Interviewer: The target is the AraC/XylS-type helix-turn-helix domain of MtrA, a transcriptional regulator from Neisseria gonorrhoeae: KRLGHLIQKVIDKPEDEWNIDKMVAAANMSRAQLMRRFKSQVGLSPHAFVNHIRLQKGALLLKKTPDSVLEVALSVGFQSETHFGKAFKRQYHVSPGQYRKE

The starting binder is an antibody Fv: VH: QVQLVQSGAEVKKPGASVKVSCKAFGYIFIIFAIHWVRQAPGQGLEWVGWILTYFGDTRYAQKFQGRVTMTRDTSISTAYMELSRLRSDDTAVYYCARPYHPGSFYFSSWGQGTMVTVSS VL: DIQMTQSPSSVSASVGDRVTIACQASQYVDDNVNWYQQRPGKAPQLLIYKVSNLYSGVPSRFSGSGSGTDFTLTINSLQPEDFATYYCQQLSYRPSTFGGGTKLEIK

Structure prediction before any mutation:
């Protein structure tokens, strides 16, 4: 299966547990091949891509729901509010709380 | 190869609206945001806003809030920017741009630009 | 909003010259500065991202440096195709803002 199949699965359910073995199986590639293809075609490692999509979904949920930042973080697949908040600010240049208020 | 192709030039009167399209080729549309940047004649670049293409979330620069709407149609890999209540100082070339990495602000690919002229 | 002040606003130079363009932020922007080239009638093109990283296909005669509030773009051994307007961009603070541009003209 192609890299596009894996990408589509991650985008559909970013909150799922996306360990390297699951991603390799979904892409039908070796680990080395997956890492190389992701960097060349997406510009991110597979794990960085998963986190990017999780943050995109988190941004939507912050705007569209009254859920706490912790609830949003967990629902999109982050293990803690702190990791979500740091990654979110790196990607969007504001905290999750500030993003919600704007 | 990544390519963004925009709709053609528009001439509008003050008070009207304009909708510019940006069709994406050569990449997976839903994993990259689309940004809109404008450039008034003889002037520099001004960020208008962005859309997260899969989930549709948008953010606009405050100066455009309430007058701009960004949308997309994922089935045809196309983003749109609509600007309403046009004024003469909205005359500019409007560019769509895609970031280098899915969430970055490093605009590696740009559309050819759409000239919007607002004159009475 | 963060103001990005470019200097000079224009510069005349000859093929083969070394040219340096400065960009100063109104407050600390860390290493979140990019550079774009815009030829007349064309869309901007990414040259350098995160201060000093050359974008794919950009010739090695282009380099970027700086930190904090002061950043530079350097073109070593200017070529005919380098005559264009150059913009810096910060993305540490919202909204992301661009410098006013530096027009590089042939002498």
């Amino acid at each position: 299966k192609r890299l596009g199949h894996l990408i589509q699965k991650v985008i559909d359910k970013p909150e799922d547990e996306w360990n390297i073995d699951k991603m390799v199986a979904a892409a039908n590639m070796s680990r080395a091949q997956l890492m190389r293809r992701f960097k060349s075609q997406v510009g991110l490692s597979p794990h960085a891509f998963v986190n990017h999509i999780r943050l995109q979904k988190g941004a939507l949920l912050l705007k569209k729901t009254p859920d706490s930042v912790l609830e949003v973080a967990l629902s999109v697949g982050f293990q803690s509010e702190t990791h979500f908040g740091k990654a979110f600010k790196r990607q969007y240049h504001v905290s999750p709380g500030q993003y919600r208020k704007e | 190869q990544v390519q963004l192709v925009q709709s053609g030039a528009e001439v509008k009167k003050p008070g009207a609206s304009v909708k510019v399209s940006c069709k994406a080729f050569g990449y997976i549309f839903i994993i990259f945001a689309i940004h809109w940047v404008r450039q008034a004649p003889g002037q520099g670049l001004e960020w208008v806003g962005w859309i997260l293409t899969y989930f549709g979330d948008t953010r606009y620069a405050q100066k455009f809030q309430g007058r701009v709407t960004m949308t997309r149609d994922t089935s045809i890999s196309t983003a749109y920017m609509e600007l309403s209540r046009l004024r003469s100082d909205d005359t500019a070339v409007y560019y769509c741009a895609r970031p280098y990495h899915p969430g970055s602000f490093y605009f590696s690919s740009w559309g050819q630009g759409t000239m919007v002229t607002v004159s009475s | 909003d963060i103001q990005m002040t470019q200097s000079p606003s224009s510069v005349s130079a000859s093929v083969g010259d070394r040219v340096t363009i400065a960009c100063q932020a109104s407050q600390y922007v860390d290493d979140n500065v990019n550079w774009y080239q815009q030829r007349p009638g064309k869309a901007p093109q990414l040259l350098i991202y995160k201060v000093s990283n050359l974008y794919s296909g950009v010739p090695s005669r282009f380099s970027g440096s700086g930190s904090g509030t002061d950043f530079t773009l350097t073109i070593n051994s200017l070529q005919p195709e380098d005559f264009a307007t150059y913009y810096c961009q910060q993305l540490s603070y919202r909204p992301s803002t661009f410098g006013g541009g530096t027009k590089l003209e042939i002498k």

Where do they meet?

Designer: Every structure and binding outcome here is computed, not measured. Binder residues carry HC or LC for heavy or light chain, target residues have no prefix, and numbering is sequential along each chain.

The site is mostly helical. In CDR-H1, HC I28, HC I30 and HC I31 cover hydrophobic I7, I11, V42 and F49. CDR-H2 lies along Q56, K57 and L60, reaching K63, Y92 and Y99. CDR-H3 meets L44, H52 and H93, and CDR-L3 also touches H93.

Interviewer: How does HC F32W + HC P102T fare?

Designer: HC F32 grazes V42, and HC P102 rests against L44 and H52. The mutant scores below the starting design. It has no reliable pose, so contacts cannot explain why.

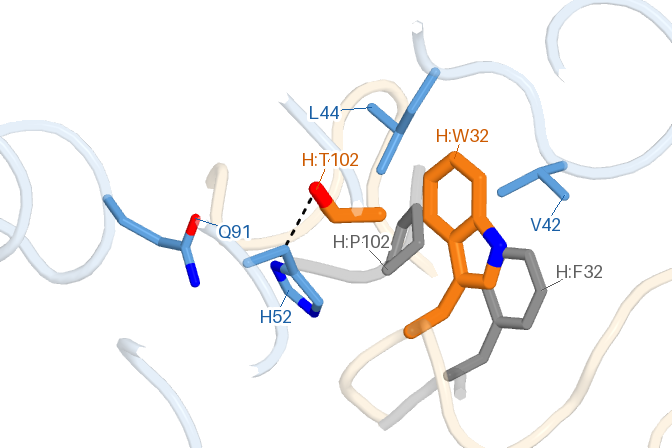
HC F32W + HC P102T near V42, L44, H52 and Q91, with old side chains gray, new ones orange and target residues blue. These views use one predicted model apiece and draw its polar contacts as dashes; the description keeps to bonds found in a majority of the models.

Interviewer: And HC F55L?

Designer: HC F55 lies across Q56, K57 and L60. Predicted binding is about unchanged, and phenylalanine stays. Leucine still reaches K57 and L60 while HC Y54 picks up Q56, suggesting that the ring is dispensable.

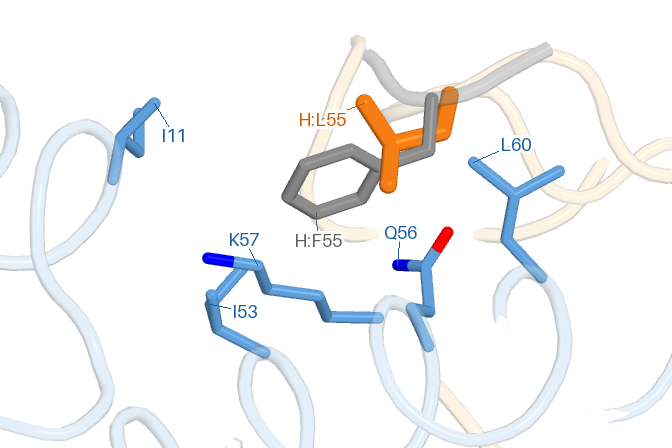
HC F55L beside I11, I53, Q56, K57 and L60.

Interviewer: What about HC H101G + HC F105Q?

Designer: HC H101 touches L44 and hydrogen-bonds to the G43 backbone, while HC F105 contacts H93. The pair is expected to hurt. No dependable pose emerges, and neither substitution can be singled out.

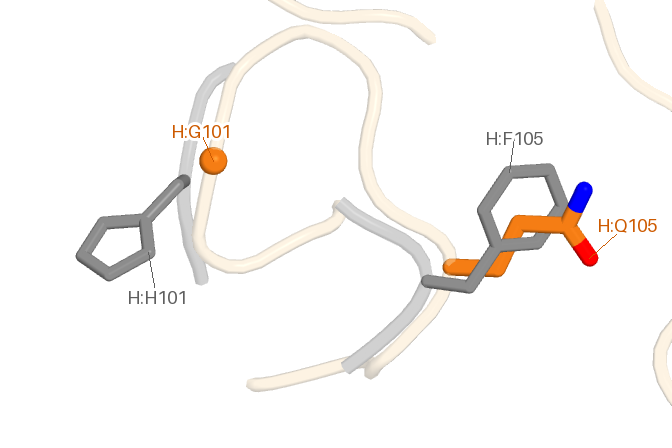
HC H101G + HC F105Q, with the old binder overlaid on the new pose and no target residue close enough to draw.

Interviewer: What does HC I31W do?

Designer: HC I31 nestles against V42 and F49. Tryptophan brings a large predicted loss. The pose is uncertain, but the double ring may be too bulky for this patch.

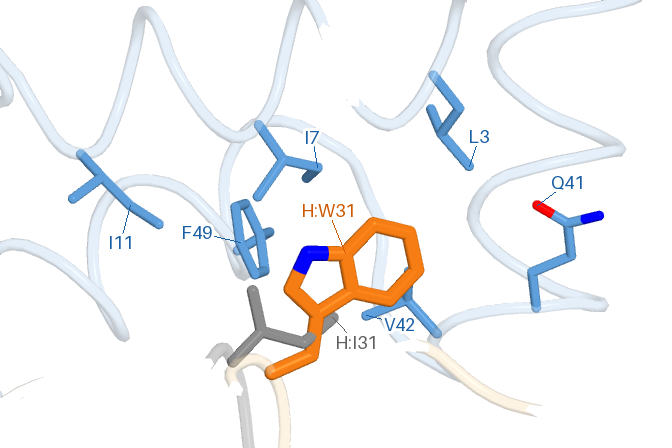
HC I31W among L3, I7, I11, V42 and F49.

Interviewer: And HC Y54A?

Designer: HC Y54, in CDR-H2, leans on I11. This mutant is predicted to bind far better and becomes the working design. Alanine contacts Q56 and hydrogen-bonds to it through its backbone. HC F55 gains I11 and I53, and HC D57 gains L60, although HC F105 leaves H93. Removing the large ring probably lets the whole loop settle closer, so its neighbors pack more fully.

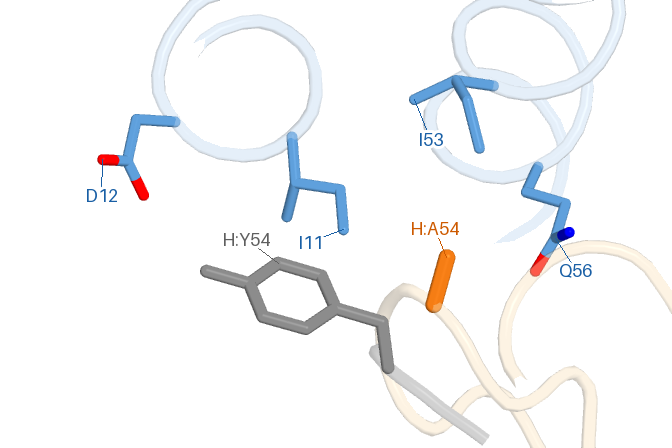
HC Y54A with I11, D12, I53 and Q56.

Interviewer: From there, what about HC L52I + HC P102L?

Designer: HC L52 touches Y92, while HC P102 now only brushes H52 and Q91. The pair gives a predicted gain, and both join the working design. HC I52 meets Q56, and HC L102 covers L44 and H52. CDR-H1 adds contacts with L3, I7 and Q8, while the backbone bonds from HC I30 and HC A54 to Q56 disappear. Leucine may reach the nonpolar surface around L44 better than proline, but the credit cannot be divided.

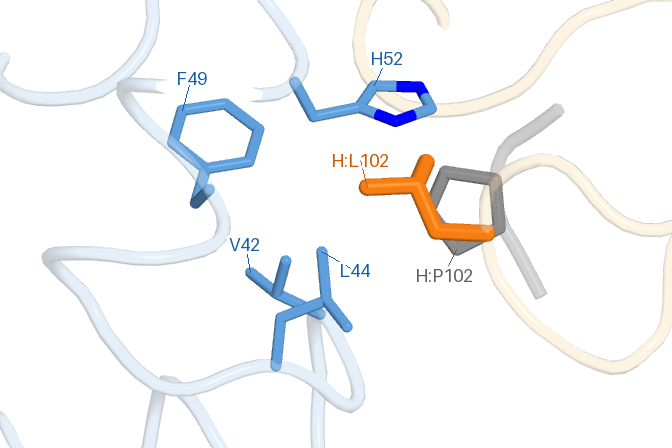
HC P102L near V42, L44, F49 and H52, with the old binder overlaid on the new pose.

Interviewer: How about HC D57W?

Designer: HC D57 touches L60, forms a salt bridge with K63 and hydrogen-bonds to Y99. The mutant scores below the working design. Tryptophan spreads over Q56, K57 and L60, but those polar links vanish, as does the HC T58 backbone bond to K63. Extra packing apparently cannot replace them.

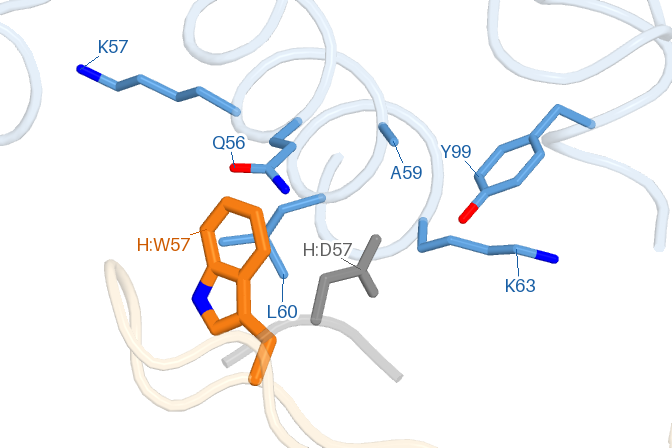
HC D57W with Q56, K57, L60, K63 and Y99.

Interviewer: What happens with HC W50I + HC A54I?

Designer: HC W50 rests on Y92, and HC A54 now sits against I11. The mutant is predicted to bind far worse. HC I50 makes no lasting contact, HC I54 keeps I11, and CDR-H1 loses contacts with L3, I7 and Q8. Lost aromatic packing, renewed bulk at HC 54, or both could be responsible.

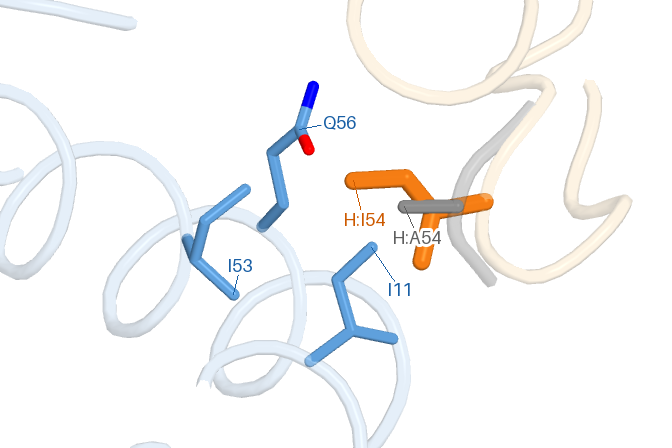
HC A54I beside I11, I53 and Q56.

Interviewer: And HC I52Y?

Designer: HC I52 contacts Q56. Tyrosine is expected to hurt greatly. It reaches both I53 and Q56, but HC W50 loses Y92, HC I28 loses L3 and HC I30 loses I7. The ring probably displaces packing elsewhere to make room for itself.

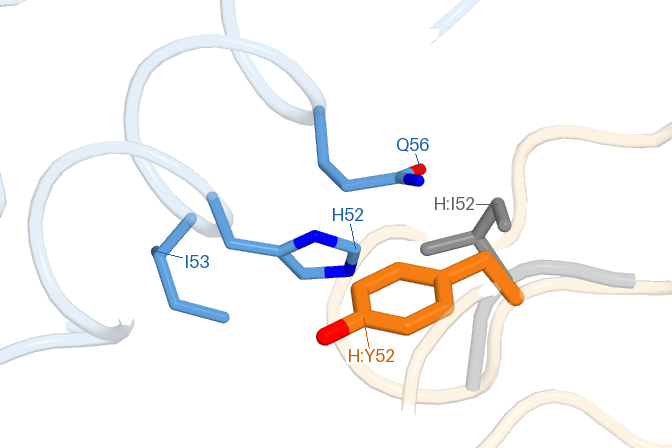
HC I52Y near target H52, I53 and Q56.

Interviewer: What of HC I31M?

Designer: HC I31 now lies against I7 and V42. The result is a large predicted loss. Methionine contacts V42, F49 and H52, with a backbone hydrogen bond to H52, while HC I28 loses L3 and HC A54 loses I11. Taken with tryptophan, this suggests that isoleucine's compact, branched shape matters beyond its hydrophobicity.

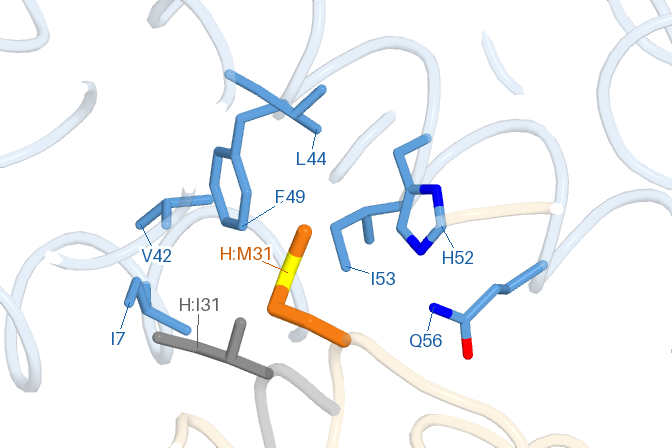
HC I31M among I7, V42, F49 and H52.

Interviewer: On the light chain, what does LC R94I do?

Designer: LC R94, in CDR-L3, now only skims Y92 and H93. The mutant scores level with the working design and is not kept. Isoleucine finds no stable contact, so this position seems to contribute little.

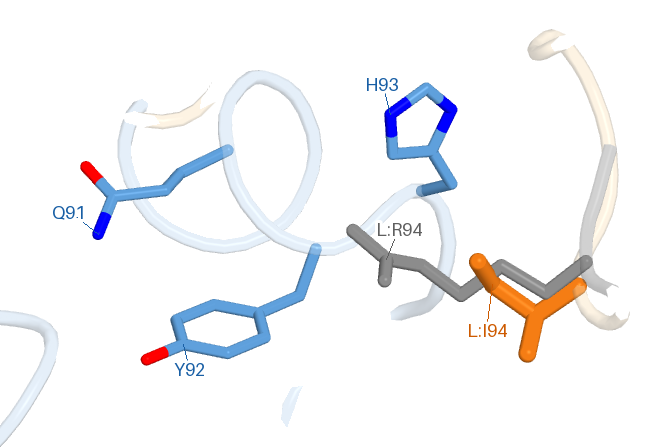
LC R94I near Q91, Y92 and H93.

Interviewer: And HC F32S?

Designer: HC F32 lightly touches Q41 and V42. The mutant is predicted to bind far worse. The pose shifts, with serine grazing H52 and Q56 and HC I28 moving from L3 to Q41 and V42. Phenylalanine may brace CDR-H1, which would make it important despite so little direct contact.

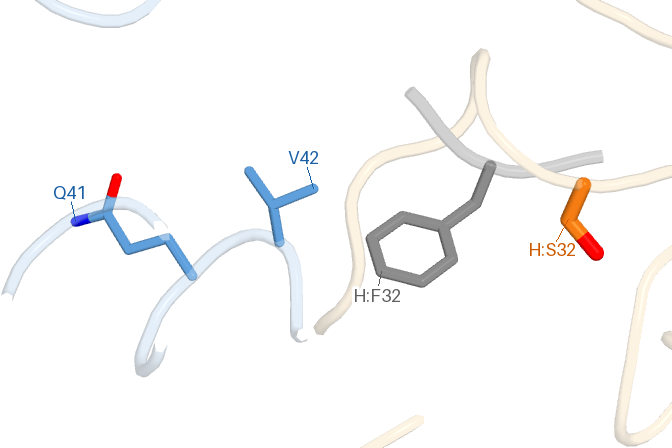
HC F32S beside Q41 and V42.

Interviewer: What about HC T53P + HC S108A?

Designer: Neither original residue holds a contact with the target. Predicted binding stays about the same, and the pair is left out. The replacements make no steady contact either, which may explain the tolerance.

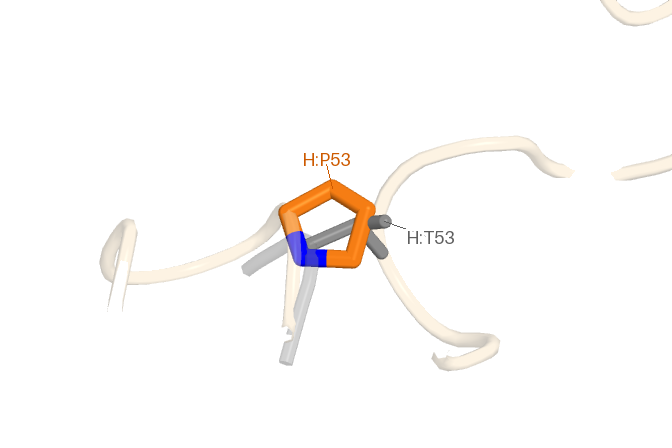
HC T53P, with no target residue near enough to show.

Interviewer: How does HC D57W + HC T58Q fare?

Designer: HC D57 engages L60, K63 and Y99, and the HC T58 backbone bonds to K63. Together the substitutions are expected to hurt. Tryptophan lies against A59, L60 and Y99, while glutamine has no lasting partner. As with HC D57W alone, losing the links to K63 is a likely cause.

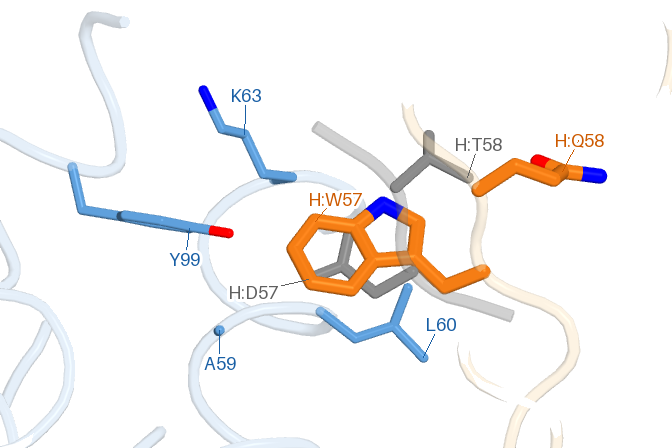
HC D57W + HC T58Q with A59, L60, K63 and Y99.

Interviewer: And LC N32L + LC V33L?

Designer: These CDR-L1 residues have no consistent target contact. There is no clear predicted gain or loss, so the working design stands. Neither leucine engages the target, so the added hydrophobic surface presumably goes unused.

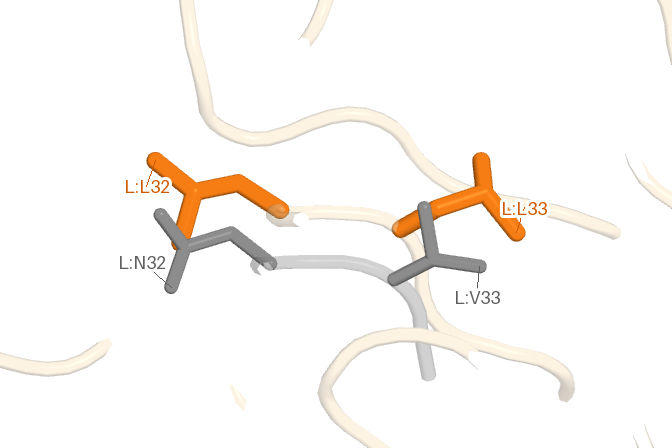
LC N32L + LC V33L, with no target residue within drawing range.

Interviewer: What does HC R59I do?

Designer: HC R59 lies against Y99 and forms a salt bridge with E102. The mutant is predicted to bind worse. Isoleucine keeps Y99 but cannot pair with E102, and the bridge from HC D57 to K63 also goes. This edge of the site seems to favor charged partners.

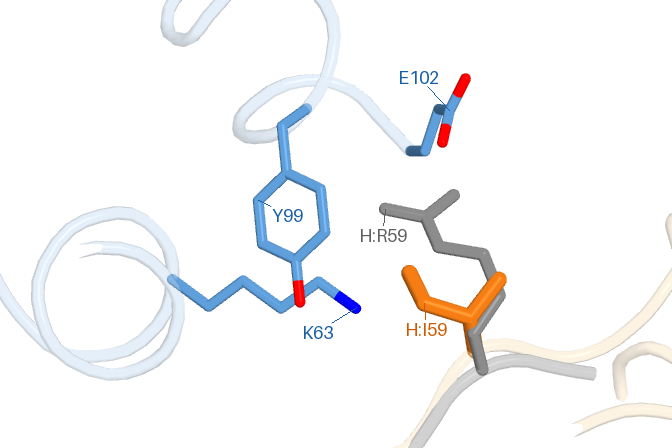
HC R59I near K63, Y99 and E102.

Interviewer: And HC I52H + HC R59V?

Designer: HC I52 meets Q56, while HC R59 meets Y99 and E102. This mutant scores far below the working design. Histidine touches and hydrogen-bonds to Q56, but valine has no steady contact and the pose shifts. A ring at HC 52 and the missing arginine may both contribute, as the earlier single substitutions suggest.

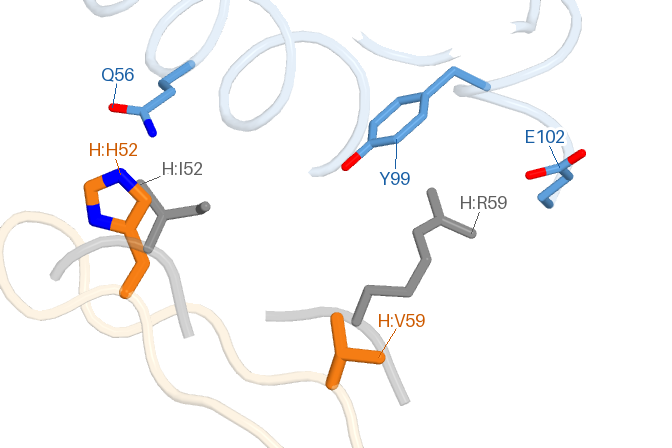
HC I52H + HC R59V with Q56, Y99 and E102.

Interviewer: What about HC A54F + HC G103Q?

Designer: HC A54 contacts I11, and HC G103 just brushes H52. The pair brings a large predicted loss. Phenylalanine keeps I11, and glutamine packs and hydrogen-bonds with H52, Q56, Q91 and Y92, yet CDR-H1 loses contacts with L3, I7 and Q8. Bulk at either position may lever that loop away, outweighing the new bonds.

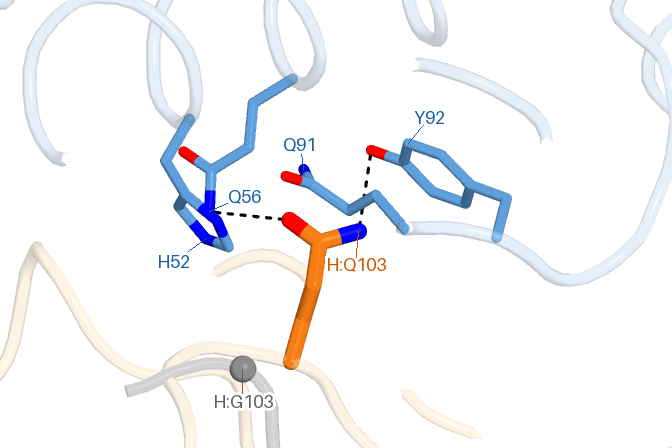
HC G103Q among H52, Q56, Q91 and Y92.

Interviewer: And HC I30L + LC Y93L?

Designer: HC I30 touches I7, Q8 and I11, whereas LC Y93 has no stable target contact. The mutant scores slightly above the working design, and both substitutions are kept. HC L30 retains only I11, and LC L93 does not engage the target, so the contacts leave this small predicted gain unexplained.

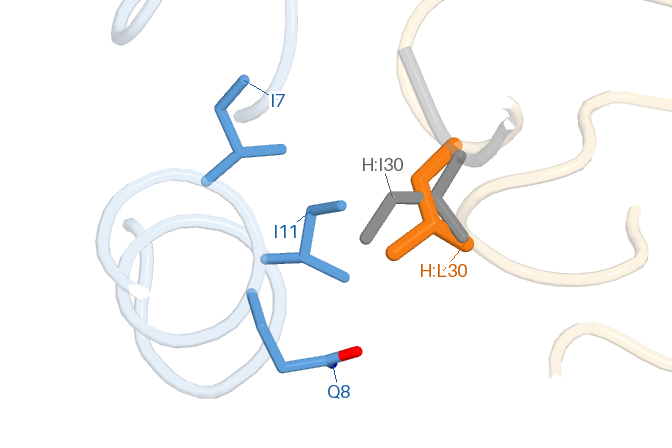
HC I30L beside I7, Q8 and I11.

Interviewer: Which design comes out best overall?

Designer: The one carrying HC I30L + HC L52I + HC Y54A + HC P102L + LC Y93L: VH: QVQLVQSGAEVKKPGASVKVSCKAFGYIFLIFAIHWVRQAPGQGLEWVGWIITAFGDTRYAQKFQGRVTMTRDTSISTAYMELSRLRSDDTAVYYCARPYHLGSFYFSSWGQGTMVTVSS VL: DIQMTQSPSSVSASVGDRVTIACQASQYVDDNVNWYQQRPGKAPQLLIYKVSNLYSGVPSRFSGSGSGTDFTLTINSLQPEDFATYYCQQLSLRPSTFGGGTKLEIK

It is predicted to bind far better than the start, and its interface is modelled with confidence.

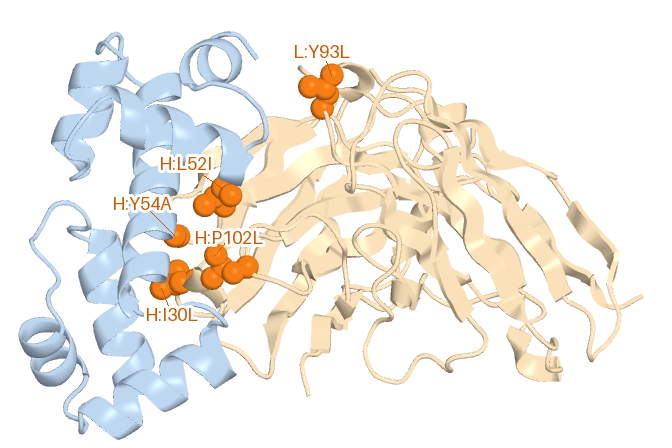
The whole final complex, with the target pale blue, the binder pale orange and side chains that differ from the start as orange spheres.

Interviewer: So what does this target want from a binder?

Designer: The predictions favor a closely fitted hydrophobic surface, supplied mostly by the heavy chain. Aliphatic residues at HC 28, HC 30 and HC 31 cover L3, I7, I11, V42 and F49, with isoleucine preferred at HC 31 and HC F32 probably supporting the loop. Alanine at HC 54 gives the clearest predicted gain, apparently letting HC F55 reach I11 and I53. HC I52 against Q56 and HC L102 against L44, F49 and H52 are favored as a pair, while HC W50 covers Y92.

At the polar edge, the predictions favor aspartate at HC 57 and the HC 58 backbone facing K63, with arginine at HC 59 beside Y99. They disfavor making those charged residues hydrophobic, putting rings at HC 52 or bulk at HC 54, lengthening HC 31, or shrinking HC 32 to serine. A side chain that adds contacts of its own while unseating its neighbors is generally expected to hurt.